# Designing a nanobody against a Zophobas morio homeobox protein

A leucine sits near the end of a helix, its oily side chain in the company of valines, glutamates and an arginine. This mixed patch belongs to our target, a homeobox domain-containing protein from the beetle Zophobas morio.

Target sequence: MWSTPERQTARRVLGNFIKNHTAPSEEECRNILLQEPCLKNRTPLQLKAWAYNQIKNVYYRKGPQQRKRWTTPEKAIVRNVFSNYINQKTYPSSEECRRVLELNPELQGRTVPQIKSFLQHAATKH

Starting nanobody (VHH) sequence: DVQLQESGGGLVQAGGSLRLSCAASGSISSFNLMGWWRQAPGKEREFVARIIGQPMKRLADSVKGRFTISIDSAENTLALQMNRLKPEDTAVYYCFAHGPDAYWGQGTQVTVSS

This is the structural model for those sequences.
């Protein structure tokens, strides 16, 4: 179990790795532990595992503002499937959007309003 | 009004191959998303494969490496190449096309004997 000071220190020193979705190497973890007395009871493997869990938790804990961030695969699917609507500056029906959500697992976790909002923004950038 | 017609089903031994085709009454290029679903006896209809344009293909995990989905624009058909077939692949296979409405074919039976 990690103490609050340990977690705060780890978030600070691993921030760039977590932000960049890149796990630190074992050697990078050793160097960090040498520089941080608060983490003196931790091993490089424990620090690496903690970083992995934070990277994973960032994906799961994104709020409504972060849930609107579209991944490259999601964007590609929606732009290609609904290209006619984007070009004509119109919107598909909610039923059509639901079918696309059901047919494309890459869009798991998206909603009909999120698709319509995406299409509105895509149409204005033309 | 779009009509989809599957062909190429049949009886085949395990390890064999079949190629399913789906012909559309209109231009197949008018659909941005097409695919294949299947339904085995007593089971719910399940996803097999879909294609969005040429490079955006998705196959179900159970058929990856064995099945290939493609569009033949010259013949105006959607194809499903099925290799290394298993008895578990036995089902009615349905072509579908995405548009303002959903378009489904009537299905073609694939039976894989052991």
């Amino acid at each position: 179990m990690w103490s609050t000071p340990e977690r705060q220190t780890a978030r600070r020193v691993l921030g760039n790795f977590i932000k960049n979705h890149t796990a630190p190497s074992e050697e990078e973890c050793r160097n960090i532990l040498l520089q941080e007395p608060c983490l003196k009871n931790r091993t490089p493997l424990q620090l690496k595992a903690w970083a992995y869990n934070q990277i994973k938790n960032v994906y799961y804990r994104k709020g409504p503002q972060q849930r609107k961030r579209w991944t490259t695969p999601e964007k590609a699917i929606v732009r290609n499937v609904f290209s006619n609507y984007i070009n004509q500056k119109t919107y598909p029906s909610s039923e059509e959007c639901r079918r696309v959500l059901e047919l494309n697992p890459e869009l798991q976790g998206r909603t009909v309003p999120q698709i319509k909002s995406f299409l509105q923004h895509a149409a204005t950038k033309h | 009004d779009v009509q989809l017609q599957e062909s190429g089903g049949g009886l085949v031994q395990a390890g064999g191959s079949l190629r399913l085709s789906c012909a559309a009454s209109g231009s197949i290029s008018s659909f941005n998303l097409m695919g294949w679903w299947r339904q085995a006896p007593g089971k719910e209809r399940e996803f097999v494969a879909r294609i969005i344009g040429q490079p955006m293909k998705r196959l179900a995990d159970s058929v990856k490496g064995r099945f290939t989905i493609s569009i033949d624009s010259a013949e105006n058909t959607l194809a499903l190449q099925m290799n290394r077939l298993k008895p578990e692949d036995t089902a009615v296979y349905y072509c579908f096309a995405h548009g303002p409405d959903a378009y489904w074919g009537q299905g073609t039976q694939v039976t894989v004997s052991s």

All structures here are computed, so read every effect on binding as a prediction and never as a measurement. Residues are numbered sequentially along each chain, without an antibody numbering scheme. Each candidate is made from the reference, the best design so far, and its mutations carry forward only if it improves on that reference.

## Candidate 1

What happens with R58Y in the binder's CDR2 loop and F96K in CDR3?

Prediction: The candidate is expected to bind more weakly than the start. One mutation trades a positive charge for an aromatic ring, and the other does the reverse. Neither design can be placed reliably on the target, so contacts cannot explain the loss.

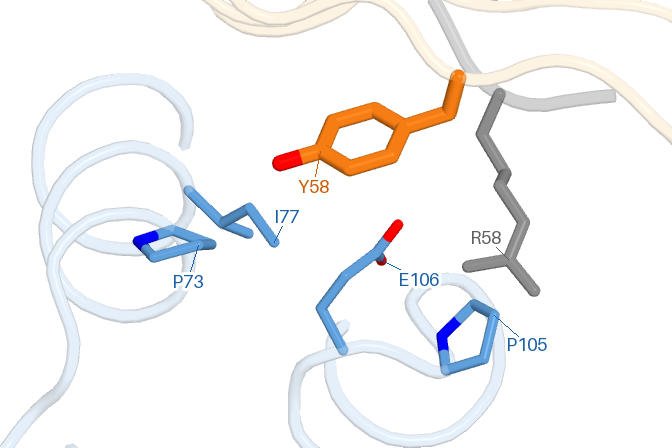
R58Y near target Pro73, Ile77, Pro105 and Glu106, with the old side chain gray, the new one orange and target residues blue, as in all close-ups. Here and below, any dashes link polar atoms that lie close in one sampled model; the discussion ignores those that don't recur across predictions.

## Candidate 2

How does CDR2 respond to R50L and R58Q?

Prediction: Replacing these arginines with neutral side chains gives a predicted loss. The binding position remains uncertain, leaving no structural explanation, and the start stays the reference.

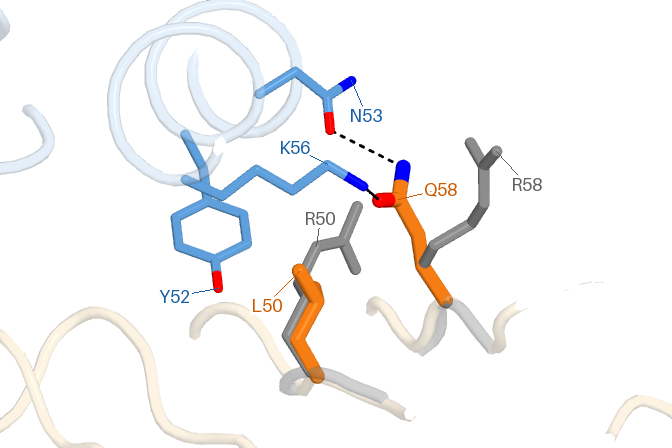
R50L and R58Q near target Tyr52, Asn53 and Lys56, with the old binder overlaid on the new pose.

## Candidate 3

What about R58K together with D101N and A102K in CDR3?

Prediction: This candidate is also predicted to bind more weakly. CDR3 becomes more positive, but without a trustworthy model of the complex, the result cannot be tied to any contact.

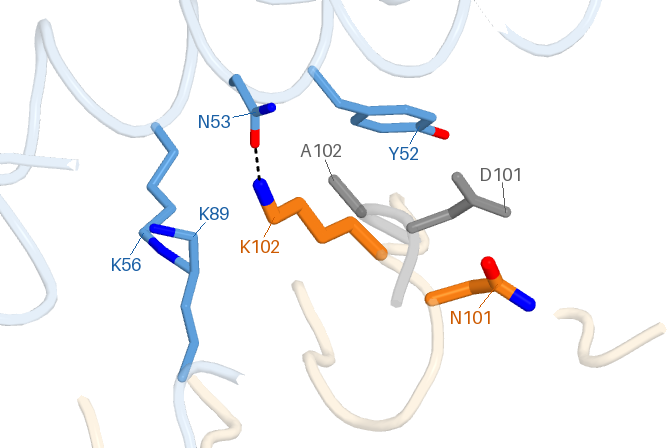
A102K and D101N near target Tyr52, Asn53, Lys56 and Lys89, with the old binder overlaid on the new pose.

## Candidate 4

What follows from combining R58F, P100Q and A102D?

Prediction: The design is predicted to bind far more tightly and becomes the reference, carrying all three mutations forward.

A credible pose now emerges. Binder Phe58 rests against target Ile77 and Glu106, giving the isoleucine a nonpolar partner. Binder Gln100 makes a backbone hydrogen bond to target Arg99, and binder Asp102 lies against that same arginine in a salt bridge that alanine could not form. Each change makes chemical sense, but they arrive together, so none earns the credit alone.

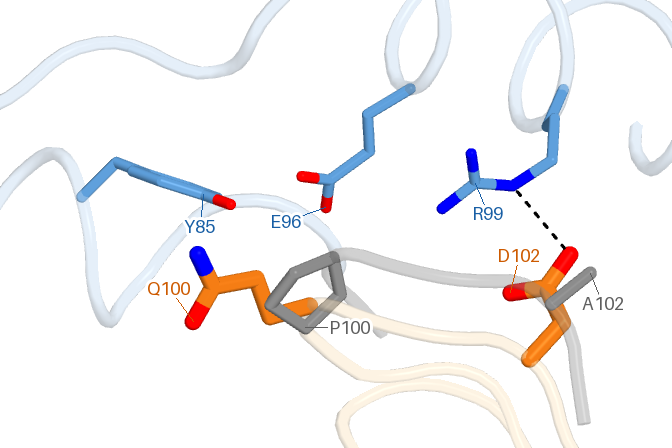
P100Q and A102D with target Tyr85, Glu96 and Arg99.

## Candidate 5

How do L33T in CDR1 and G99P in CDR3 affect binding?

Prediction: They bring a large predicted loss. In the reference, binder Leu33 meets target Leu103, while binder Gly99 grazes target Glu96 and Arg99. The candidate has no dependable pose. The shorter, more polar threonine may cover the target leucine poorly, and proline may restrict a backbone that glycine leaves flexible.

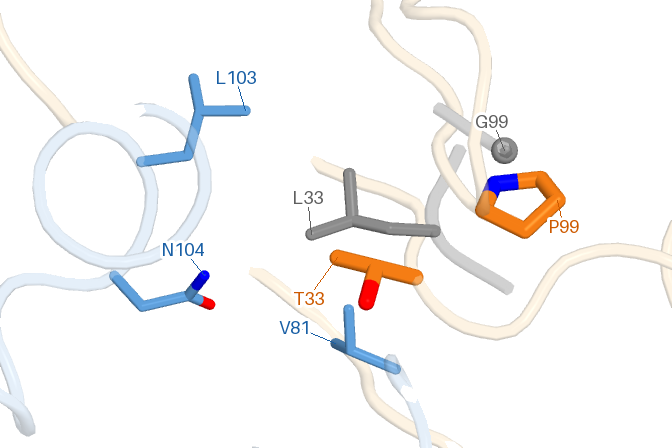
L33T and G99P with target Val81, Leu103 and Asn104.

## Candidate 6

What is the effect of F58S, G99R and D102T?

Prediction: Binding is predicted to weaken, so the reference stands. Binder Ser58 hydrogen-bonds to target Glu106 but gives up the ring's contact with target Ile77. Binder Thr102 only brushes target Arg99 and Leu103, with the salt bridge gone, and the binder's new Arg99 finds no lasting partner.

Elsewhere, binder Phe47 reaches target Pro105 and binder Trp104 reaches target Leu103. Binder Asn32 exchanges hydrogen bonds with the target's Asn80 backbone, Ser83 and Asn84 for one with its Val81 backbone. The new contacts apparently fail to make up for those lost.

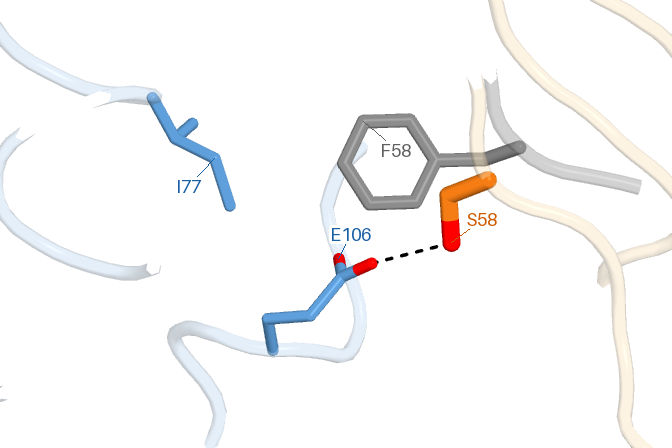
F58S with target Ile77 and Glu106.

## Candidate 7

Where do H98F and G99R, both in CDR3, take the design?

Prediction: The result is a predicted gain, and both mutations join the reference.

Binder His98 hydrogen-bonds to target Glu96 and sits against target Glu96, Val100 and Leu103. Phe98 loses the bond, keeps those neighbors and adds target Arg99. A more hydrophobic ring plausibly suits the valine and leucine. Binder Arg99 again has no stable contact, although an indirect contribution cannot be excluded.

Meanwhile, binder Gln100 settles against target Glu96, and binder Ile52 leaves target Ile77. Binder Asn32 bonds to the target's Val81 backbone in place of its Asn80 backbone and Ser83.

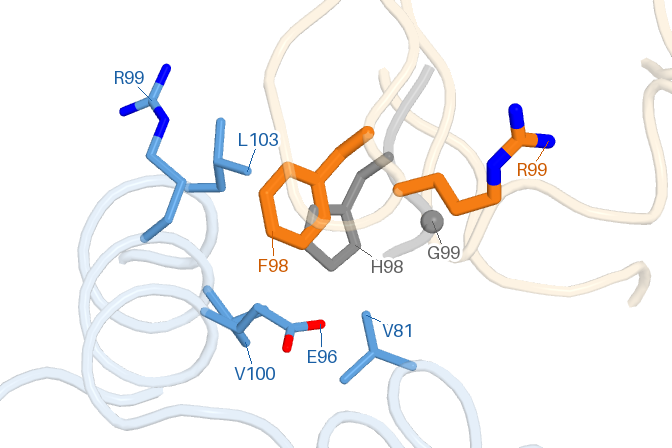
H98F and G99R with target Val81, Glu96, Arg99, Val100 and Leu103.

## Candidate 8

How does the binder fare with R50E, M56W and D102L?

Prediction: It is predicted to bind much more weakly. In the reference, binder Arg50 forms a salt bridge with target Glu106 and hydrogen-bonds to the target's Asn104 and Leu103 backbone. Binder Met56 lies across target Ala76, Ile77 and Asn80.

The candidate cannot be placed with confidence. Glutamate would face a like charge, tryptophan may be too bulky for the methionine's place, and leucine cannot keep the salt bridge to target Arg99. Any of these could contribute.

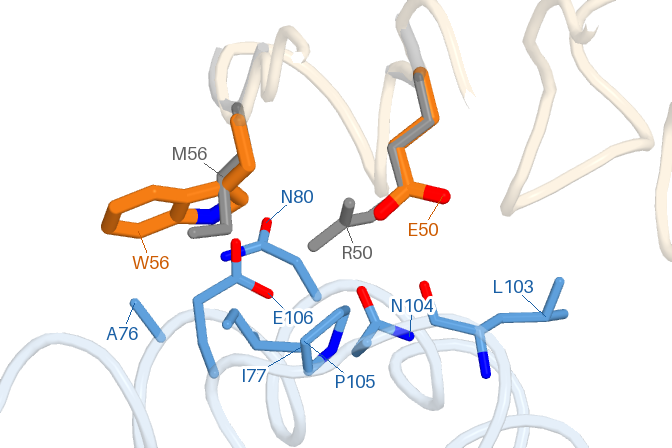
R50E and M56W overlaid on the earlier design's pose, near target Ala76, Ile77, Asn80, Asn104 and Glu106.

## Candidate 9

What do F58S and D102T do in the current reference?

Prediction: The predicted loss is large. The mutations remove the ring beside target Ile77 and the charge paired with target Arg99, and no reliable pose remains. This agrees with candidate 6 in suggesting that at least one of those interactions matters, without telling us which.

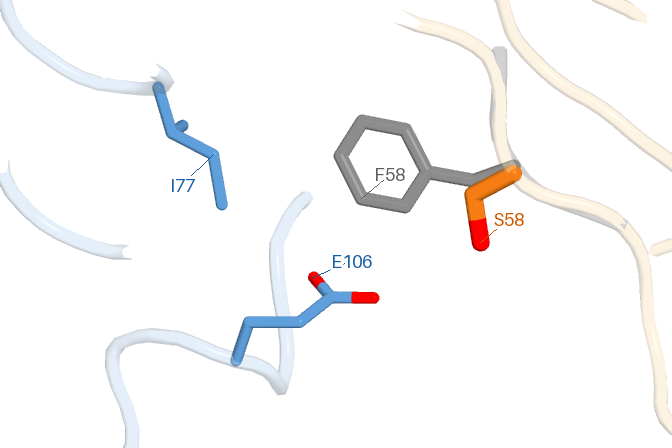
F58S overlaid on the earlier design's pose, beside target Ile77 and Glu106.

## Candidate 10

What changes when CDR1 takes N32F and L33I?

Prediction: Weaker binding is expected. Binder Asn32 touches target Val81 and hydrogen-bonds to its backbone and to target Asn84. Phe32 cannot make those bonds and leans on target Tyr85 instead. Binder Ile33 keeps the contact with target Leu103 and adds Val81. The new nonpolar contacts seem a poor exchange for the hydrogen bonds, though the two mutations are not tested separately.

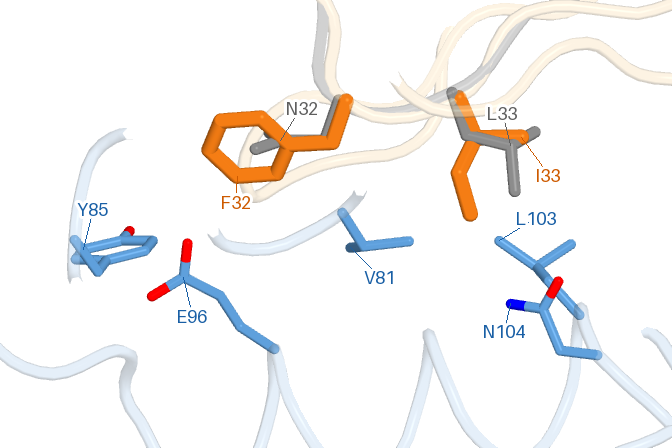
N32F and L33I near target Val81, Tyr85 and Leu103, with the old binder overlaid on the new pose.

## Candidate 11

How do L33D and I52F compare with the reference?

Prediction: The candidate is predicted to bind far more weakly. Binder Leu33 normally touches target Leu103, and binder Ile52 fits against target Asn80 and Val81. With the new pose uncertain, we can only infer that a charge is costly beside the target leucine, that phenylalanine crowds the helix, or both.

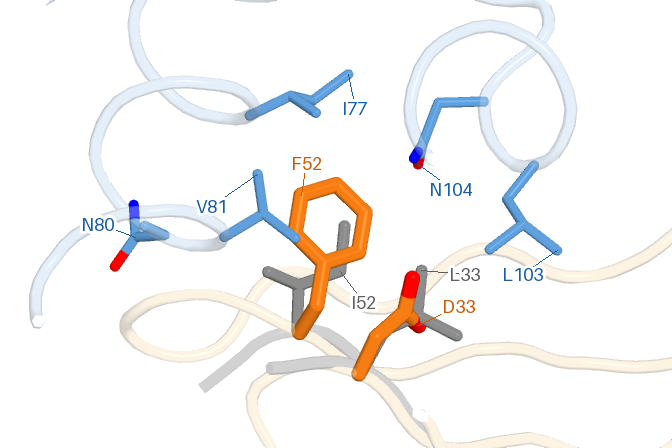
I52F and L33D overlaid on the earlier design's pose, near target Ile77, Asn80, Val81 and Leu103.

## Candidate 12

What comes of M56E and F58N in CDR2?

Prediction: A large predicted loss follows. Binder Met56 and Phe58 both cover target Ile77 in the reference, whereas the candidate finds no convincing placement. Glutamate and asparagine interact well with water and probably make poor partners for this nonpolar stretch of helix.

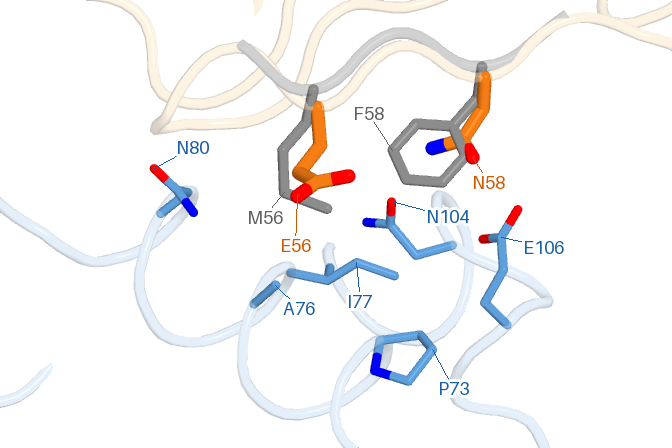
M56E and F58N overlaid on the earlier design's pose, near target Ala76, Ile77, Asn80 and Glu106.

## Candidate 13

What happens when N32W is paired with F96L?

Prediction: Much weaker binding is predicted. Binder Trp32 spreads over target Val81, Phe82 and Tyr85 but lacks the asparagine's hydrogen bonds. Binder Leu96 touches target Leu103, as the phenylalanine does, while binder Leu33 loses that contact. Binder Phe98 trades target Glu96 for Val81, and binder Ile52 regains target Ile77.

As in candidate 10, a large ring at binder position 32 seems no substitute for polar bonds, although the smaller side chain at 96 may share the blame.

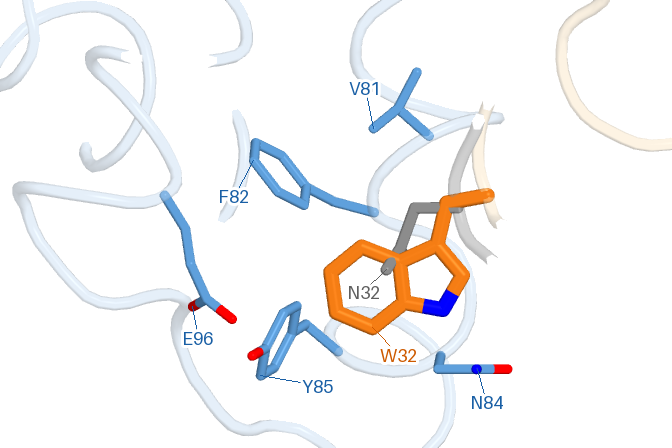
N32W with target Val81, Phe82, Asn84, Tyr85 and Glu96.

## Candidate 14

How do the charge changes R50E and D102N play out?

Prediction: Together they give a large predicted loss. The reference pairs binder Arg50 with target Glu106 and binder Asp102 with target Arg99. The candidate reverses the first binder charge, neutralizes the second and no longer has a well-defined pose. Complementary charge therefore appears important, though the two pairings cannot be ranked.

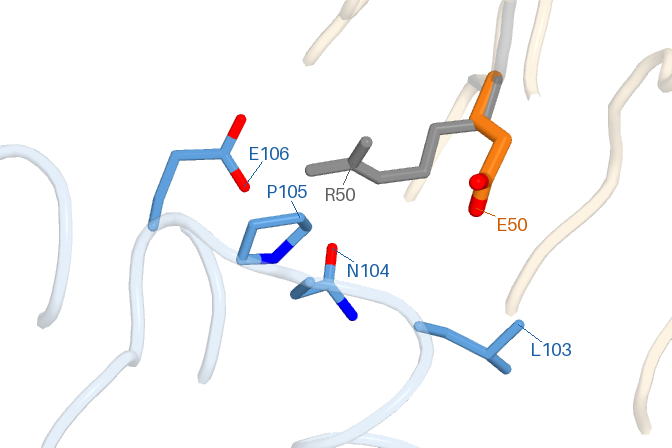
R50E overlaid on the earlier design's pose, near target Leu103, Asn104, Pro105 and Glu106.

## Candidate 15

What results from I28V in CDR1 and G53R in CDR2?

Prediction: This candidate is predicted to bind more tightly and becomes the reference with both mutations. Binder Gly53 has no persistent contact, but the long Arg53 side chain reaches target Asn84, lying against it and forming a hydrogen bond. Neither isoleucine nor valine at binder position 28 engages the target consistently. The arginine is thus the likelier contributor, though no candidate isolates it.

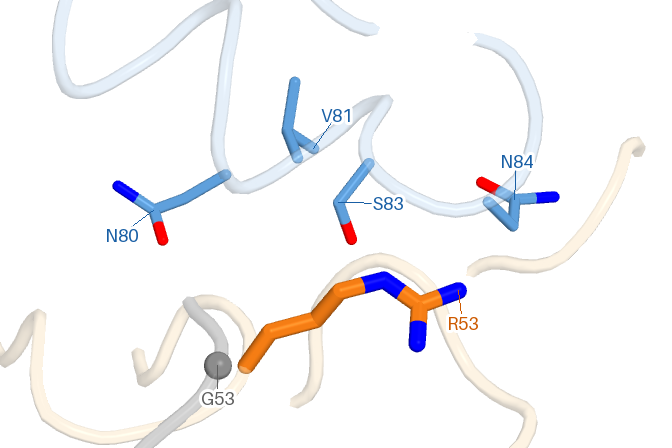
G53R with target Asn80, Val81, Ser83 and Asn84.

## Candidate 16

How does the design respond to P55Y and F96M?

Prediction: The outcome is a predicted loss. Binder Tyr55 touches and hydrogen-bonds to target Asn80, where proline has no regular contact, and binder Met96 stays against target Leu103.

Binder Arg53 shifts from lying against target Asn84 to Asn80, adding bonds to the target's Asn80 and Val81 backbone. Binder Asn32 loses its bond to target Asn84, and binder Leu33 parts from target Leu103. These disturbances may outweigh the additions.

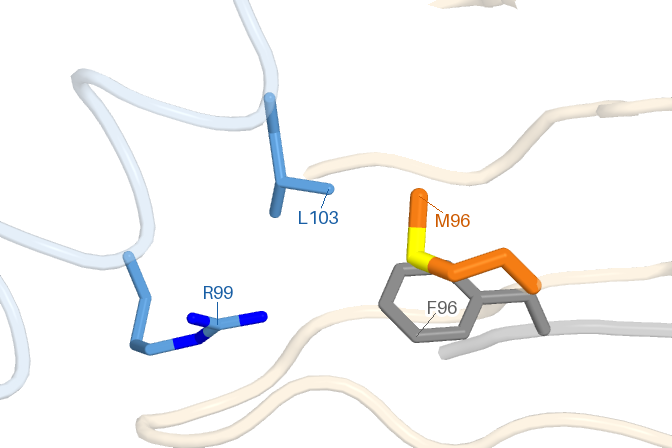
F96M with target Arg99 and Leu103.

## Candidate 17

What do N32D and R50K do together?

Prediction: The candidate is predicted to bind much more weakly, and the reference stands. Binder Lys50 keeps the salt bridge to target Glu106 and the hydrogen bond to target Asn104. It adds a bond to the target's Leu103 backbone but no longer nestles against Asn104.

Binder Asp32 still touches target Val81, yet loses the asparagine's hydrogen bonds and brings a negative charge near target Glu96. Binder Leu33 also leaves target Leu103, while binder Arg53 stops resting on target Asn84 and bonds to the Asn80 backbone. Repulsion and lost bonds at position 32 are a plausible cause, but the lysine may contribute.

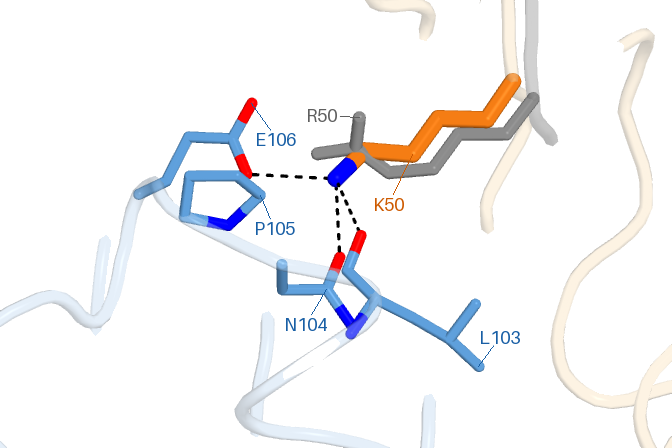
R50K with target Leu103, Asn104, Pro105 and Glu106.

## The resulting design

The best design overall is candidate 15, carrying I28V, G53R, R58F, H98F, G99R, P100Q and A102D. It is predicted to bind far more tightly than the start, with moderate confidence in its modeled interface.

Final sequence: DVQLQESGGGLVQAGGSLRLSCAASGSVSSFNLMGWWRQAPGKEREFVARIIRQPMKFLADSVKGRFTISIDSAENTLALQMNRLKPEDTAVYYCFAFRQDDYWGQGTQVTVSS

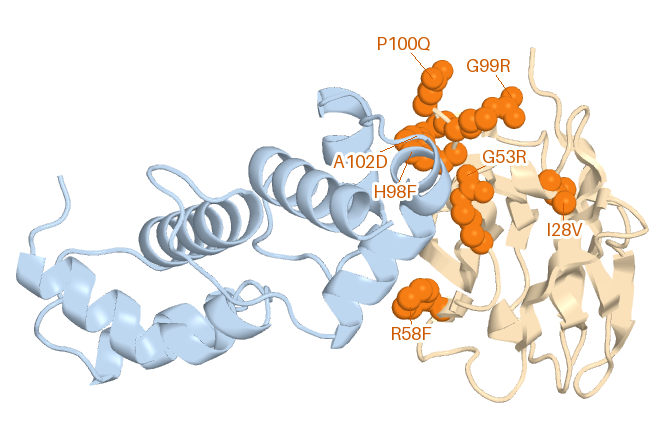
The whole final complex, with the target pale blue, the binder pale orange and side chains that differ from the start shown as orange spheres.

## What this target wants from a binder

The predictions favor nonpolar cover for two neighboring helices. Binder Leu33, Trp37, Phe96 and Phe98 gather around target Leu103, with Phe98 extending to target Val100. On the other helix, binder Met56 and Phe58 cover target Ile77, and binder Ile52 meets target Asn80 and Val81.

Around that core, the favored designs supply matching polar groups: binder Arg50 for target Glu106 and Asn104, and binder Asp102 for target Arg99. They also offer a small, neutral hydrogen-bond donor, Asn32, to the target's Val81 backbone and Asn84, and a long one, Arg53, to Asn84.

Because mutations come in groups, advice on single positions remains an inference. The predictions weigh against polar replacements at binder positions 33, 56 and 58, acids at 32 or 50, loss of the acid at 102, and bulky rings at 32, 52 or 56. They favor keeping the nonpolar cover and its flanking salt bridges and hydrogen bonds over adding contacts at their expense.